Interviewer: The target is the protein archease from Thermoplasma volcanium: MTYEILDHESDIGIMVYGTTYEELFSNAVYAMADLILDVGKLKEKRKMHEIIRGNTPEDIMVNLLSRVLFYVDTYYTLYFRATCKYEDSTLDVYLYGSEIPEEVEYRNVIKAVTYSEIAVKPEDGFARVIFDL

The starting nanobody, numbered sequentially like the target, is: QWQLVESGGGLVQAGGSLRLSCTASGFTVSSYPTGWYRQTAGNEREWVAFIIPSGRAIYADSVKGRFTISRDNAKNTVYLQMNSLKPEDTAVYYCAANEGKNYFYIRSYQYWGQGTPVTVSS

Structure prediction before any mutation:
Amino acid sequence: MTYEILDHESDIGIMVYGTTYEELFSNAVYAMADLILDVGKLKEKRKMHEIIRGNTPEDIMVNLLSRVLFYVDTYYTLYFRATCKYEDSTLDVYLYGSEIPEEVEYRNVIKAVTYSEIAVKPEDGFARVIFDL
Amino acid sequence: QWQLVESGGGLVQAGGSLRLSCTASGFTVSSYPTGWYRQTAGNEREWVAFIIPSGRAIYADSVKGRFTISRDNAKNTVYLQMNSLKPEDTAVYYCAANEGKNYFYIRSYQYWGQGTPVTVSS
Repeated sequence: MTYEILDHESDIGIMVYGTTYEELFSNAVYAMADLILDVGKLKEKRKMHEIIRGNTPEDIMVNLLSRVLFYVDTYYTLYFRATCKYEDSTLDVYLYGSEIPEEVEYRNVIKAVTYSEIAVKPEDGFARVIFDL
Repeated sequence: QWQLVESGGGLVQAGGSLRLSCTASGFTVSSYPTGWYRQTAGNEREWVAFIIPSGRAIYADSVKGRFTISRDNAKNTVYLQMNSLKPEDTAVYYCAANEGKNYFYIRSYQYWGQGTPVTVSS
């Protein structure tokens, strides 16, 4: 039997390391951005302040990453670095990024952030997020 | 080109131990996330453990406290020490790596080994 390629799945995901909620949220922004395109081809030219609310850390993760996708889809702007403070079911976040140059090729087109297998577990050292392509 | 070769699988009694090895070529295990998946009769591969370049290890809930991942940079090899094995641990174990850094991709962008079967009898 010939070994078949497994990389044609209709979804994709990330696992990020971190021991605090802030670290996990920040690393997830970077990891999702790097799934979308080569972040190394971008400079930090734009800054955005967001207040993200949610009933659970998982809700906040979905809302945060969905907000980053919104800027990609609507304004062709990728925020790929985040600094944040998490307290009282609220994430106070500064996003850093740039408009996406016309010549930069997308690695993936992410359609949605999902709740499938979602986990935000600083006590276990990781967060996991699955995306629809 | 990246290659991963697993060894160390076999038949073991419940409560026993096995150590799996994964030797890499084409990249250094200290520079990229490397780890283990397993596949049971249910068809989907599930992640088991990963070690990232900093040396931190991350484990699935089902194996925490029983399995330990480590690496030997001189041999370019990653190990999975499996203790207190249960029949539910019966699977084909695959070494996997990807080009992430402080994160790793799941479900896609994996480089895979051939797999090493592990059977845990009750």

Designer: All structures and binding effects here are computed predictions rather than measurements.

Interviewer: What does G100R/F104I/S108G/Q110L, in the binder's CDR3, do?

Designer: Predicted binding is greatly improved, and this mutant becomes the working design. Where glycine had no lasting contact, R100 forms a salt bridge with target D34, despite lying near the target's positive R107. I104 keeps phenylalanine's backbone hydrogen bond and packing with target M15 and adds target Y17. Position 108 loses its contact with target I12, and both G108 and L110 only graze the target's N-terminal stretch. The new bridge and packing plausibly help, but no substitution is isolated.

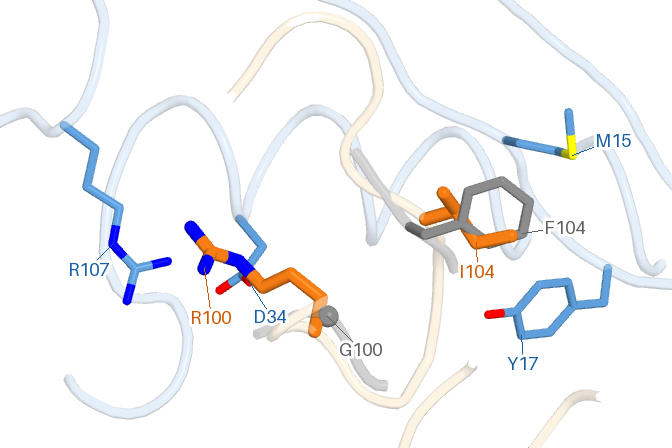
F104I and G100R near target M15, Y17, D34 and R107, with old side chains gray, new ones orange and target residues blue. In every panel, a dashed line is a polar contact in that particular model; only those that persist from model to model count as bonds in the text.

Interviewer: What about R107V in the binder?

Designer: It is far inferior by the score. This CDR3 arginine forms salt bridges with target D11 and E117 and rests against target I130. With valine, no reliable complex is predicted, probably because a short, uncharged side chain cannot pair with those acids.

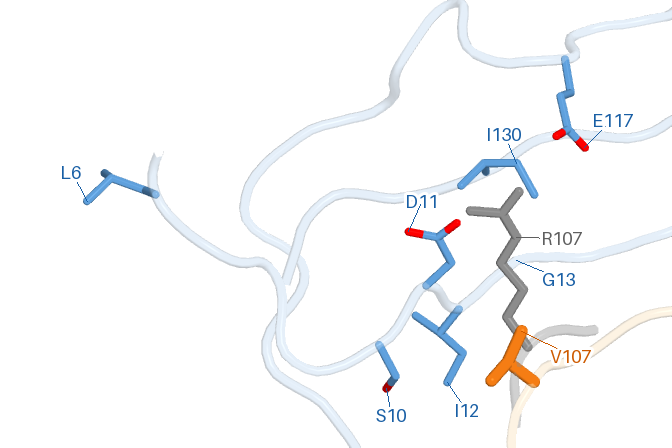
Binder R107V with target residues including D11, E117 and I130.

Interviewer: And N98D/N102D/I104F/L110Q, also in CDR3?

Designer: Predicted binding is sharply reduced, so the working design stands. Of the four original residues, only I104 makes substantial contacts, with target M15 and Y17. The mutant cannot be placed on the target with confidence, which leaves no new contacts to show which substitution is responsible.

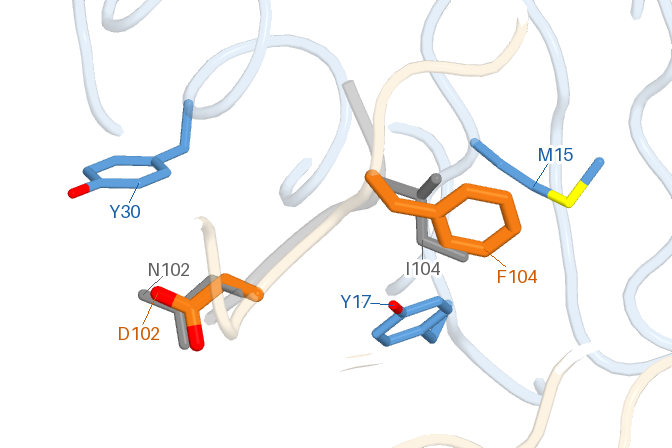
I104F and N102D with target M15, Y17 and Y30.

Interviewer: How does the reversion G108S fare alone?

Designer: Predicted binding is essentially unchanged, and glycine stays. Serine lies against target I5, whereas glycine skims target E4 and L6. Framework contacts appear, but binder I104 loses its packing with target M15, and binder R107 its bridge to target D11. These shifts may cancel, and S108G seems unlikely to explain the earlier gain.

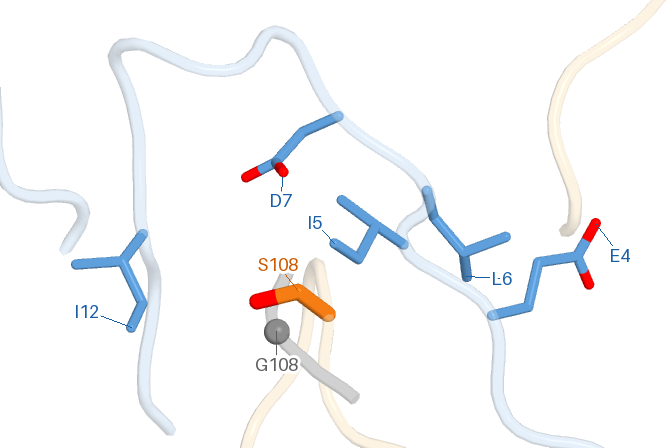
G108S with target E4, I5, L6, D7 and I12.

Interviewer: What happens with R56L/I104F/R107K/L110Q?

Designer: The mutant is inferior by the score and is set aside. In CDR2, L56 loses arginine's hydrogen bond to the backbone of target G125. F104 keeps its backbone bond but loses isoleucine's packing. K107 bridges to target D11 and gains a backbone bond to target G13, yet no longer pairs with target E117. Position 110 stays peripheral. The losses at 104 and 107 are plausible causes, though they cannot be separated from the rest.

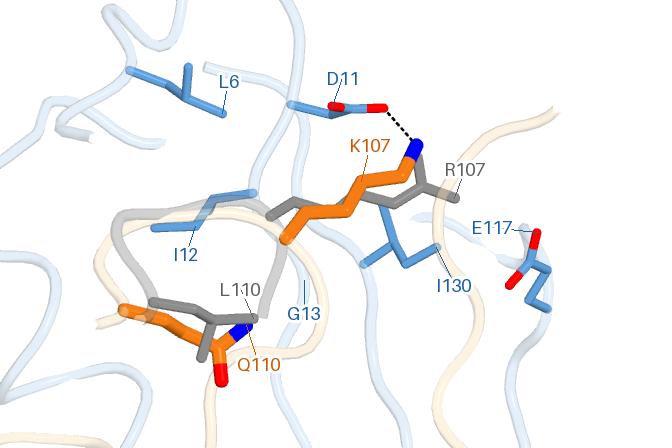
Binder R107K and L110Q with target residues including D11, G13 and E117.

Interviewer: And N102D by itself?

Designer: Predicted binding is improved, making this the working design. Asparagine only brushes target Y17 and Y30, while aspartate settles against Y30, on a helix. Neighbouring binder K101 also gains a backbone hydrogen bond to target Y17, although binder Y103 leaves target V16. The loop may simply sit better, and the earlier combination evidently hid a useful substitution.

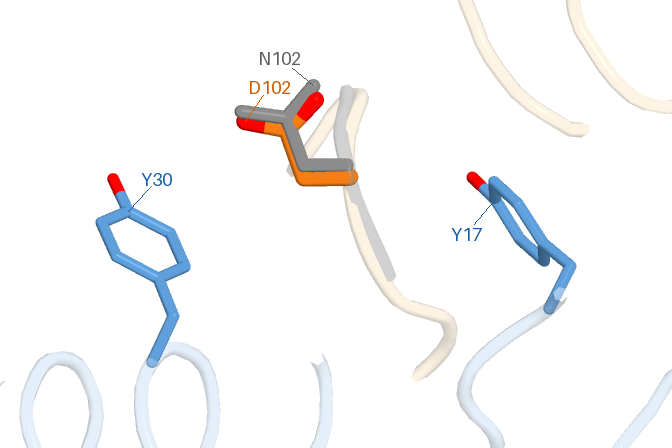
N102D with target Y17 and Y30.

Interviewer: What does Y109L do?

Designer: It leaves predicted binding about the same and is not kept. This CDR3 tyrosine leans on target I12, whereas leucine makes only glancing contact with target I5 and L6. The tyrosine's packing therefore seems dispensable.

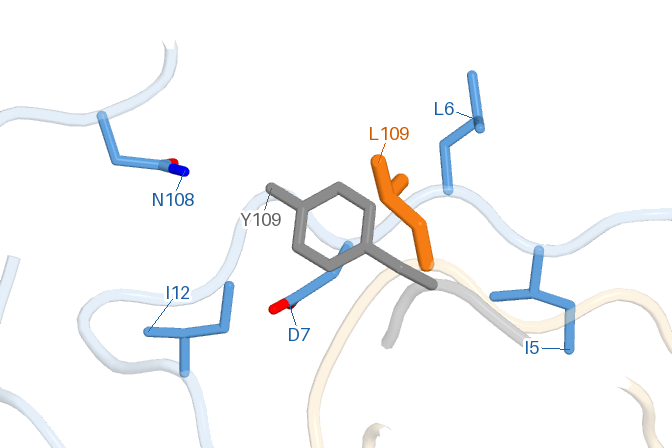
Y109L with target residues including I5, L6 and I12.

Interviewer: How about K101L?

Designer: Predicted binding is reduced, so lysine remains. Leucine hardly reaches target Y17, and the backbone hydrogen bond to it disappears. Binder Y103 also loses target L35, and new framework contacts with target M1 and H8 apparently do not compensate. Since the lost bond involves backbone, lysine may act through the shape of CDR3.

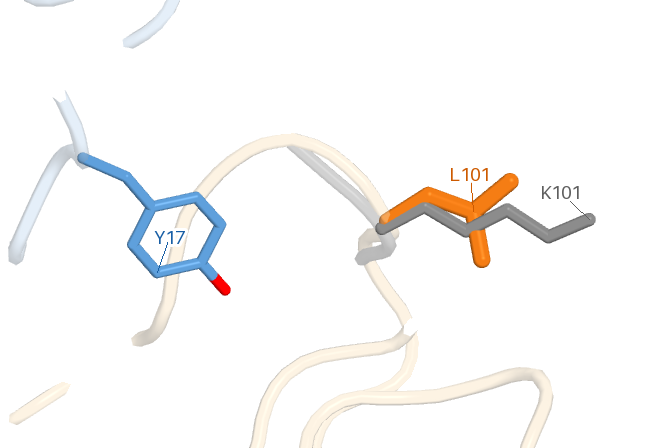
K101L with target Y17.

Interviewer: What comes of I58H/K101G/I104V/I106F?

Designer: By the score it is far inferior, and it is dropped. In the working design, I58 in CDR2 contacts target F126, while K101, I104 and I106 make backbone hydrogen bonds to target Y17, M15 and G13, all on one strand. A flexible glycine or bulky phenylalanine could upset that pairing, but the mutant yields no dependable bound structure, so the cause is uncertain.

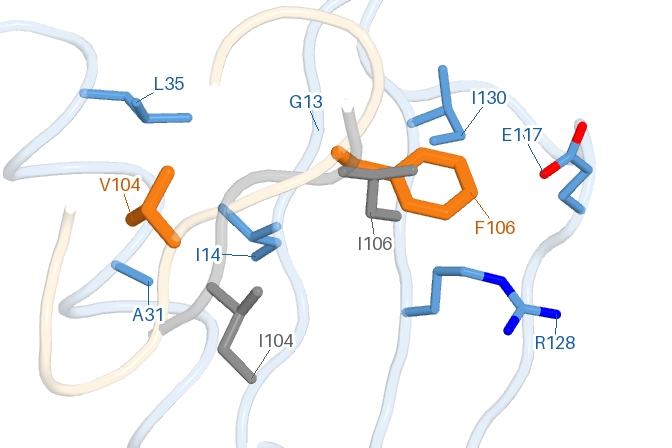
I106F and I104V with target residues including G13, I14 and R128.

Interviewer: And S54D/R56L/D102G/Y109P, across CDR2 and CDR3?

Designer: Predicted binding is roughly level, and the working design stays. Position 54 remains out of contact, and L56 meets target G125 where arginine now meets target T19. G102 gives up target Y30 and P109 gives up target I12, while binder Y105 gains target I14. Gains may offset losses, but the Y30 contact does not look essential.

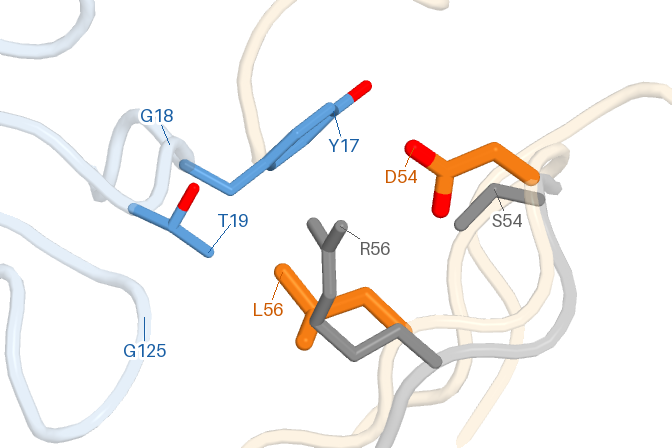
R56L and S54D with target Y17, G18, T19 and G125.

Interviewer: What about I52V/R56L/N98S?

Designer: This mutant is superior by the score, and all three substitutions carry forward. In CDR2, the smaller V52 preserves contact with target Y17, and L56 covers target G125 as well as T19. Position 98 has no persistent contact before or after. Broader nonpolar packing could explain the gain, but R56L also appears in a level mutant and an inferior one, so it cannot take the credit.

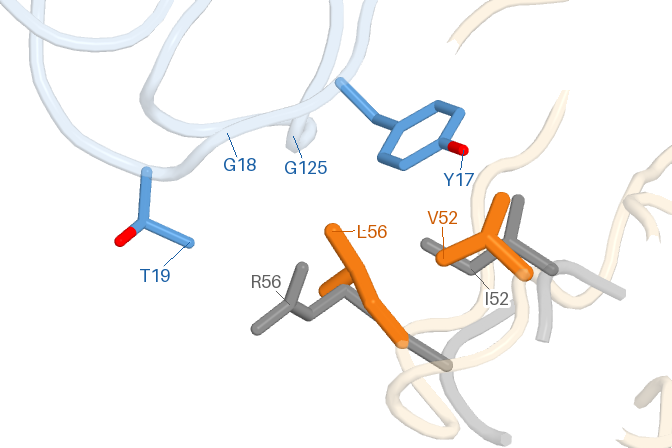
R56L and I52V with target Y17, G18, T19 and G125.

Interviewer: How does Y109L behave in this background?

Designer: Predicted binding is again effectively unchanged, so tyrosine is retained. Here tyrosine only skirts target E4 and H8, while leucine sits against target I5. Two neutral results suggest a tolerant position.

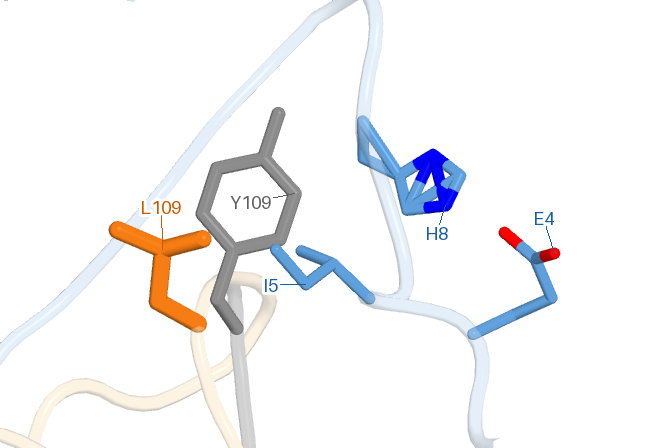
Y109L with target E4, I5 and H8.

Interviewer: What does E99P do?

Designer: It improves predicted binding and joins the working design. Neither residue holds a target contact, so direct interactions do not explain this. Elsewhere, binder Y103 regains target L35, lost with the previously adopted mutant, and binder I58 leaves target M15. Proline restricts the backbone and may steady CDR3, though removing a negative charge could also matter.

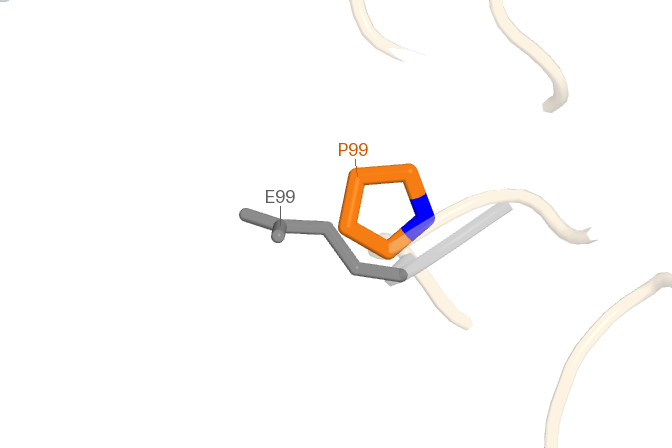
E99P, with no target residue near enough to draw.

Interviewer: And I106Q?

Designer: There is no appreciable change in predicted binding, and isoleucine stays. Glutamine keeps the backbone hydrogen bond to target G13 and the same packing against target G13, I14, M15 and R128. Backbone pairing and fit seem to matter more here than a strictly nonpolar side chain.

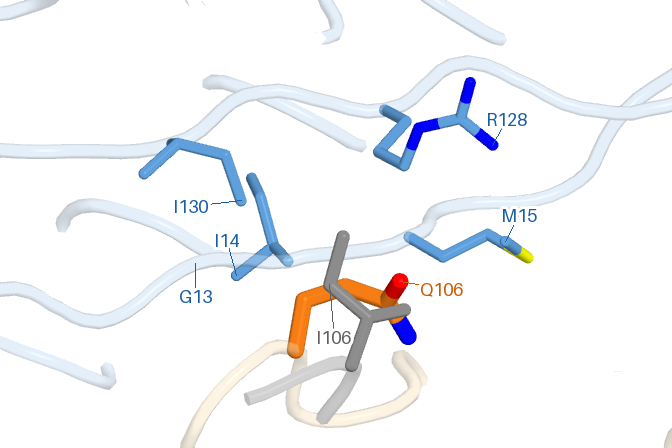
I106Q with target G13, I14, M15, R128 and I130.

Interviewer: Which design is best overall?

Designer: The one carrying I52V/R56L/N98S/E99P/G100R/N102D/F104I/S108G/Q110L. It is far superior to the start by the score, and its interface is predicted with confidence.

Its sequence is: QWQLVESGGGLVQAGGSLRLSCTASGFTVSSYPTGWYRQTAGNEREWVAFIVPSGLAIYADSVKGRFTISRDNAKNTVYLQMNSLKPEDTAVYYCAASPRKDYIYIRGYLYWGQGTPVTVSS

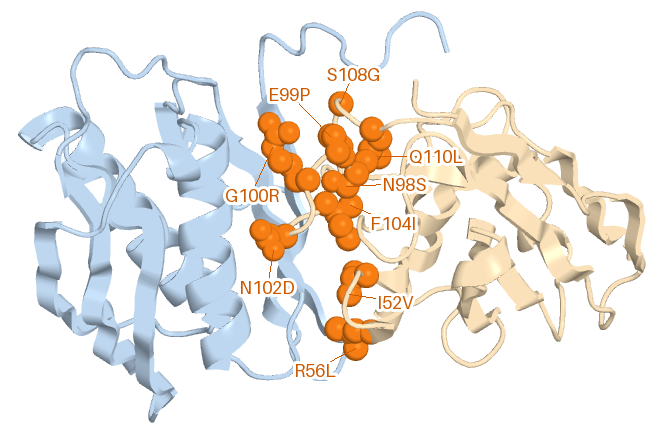
The final complex, with the target pale blue, the binder pale orange and side chains that differ from the start as orange spheres.

Interviewer: What does this target want from a binder?

Designer: The predictions favor a CDR3 that pairs with the target's strand, backbone to backbone, from binder 104 and 106 to target M15 and G13. Isoleucine suits both positions, and glutamine is tolerated at 106. Binder Y103 and Y105, never varied here, supply aromatic packing around target I12, I14 and L35.

They also favor arginine at binder 107, facing target D11 and E117, along with proline at 99, lysine at 101 and aspartate at 102. Binder R100, facing target D34, and nonpolar CDR2 residues at 52 and 56, over target Y17, T19 and G125, fit well, though their support comes only from combined substitutions. Binder 108 and 109 allow some latitude.

The predictions argue against a short nonpolar residue at binder 107, against leucine at 101 and, more tentatively, against changing several strand-pairing residues at once.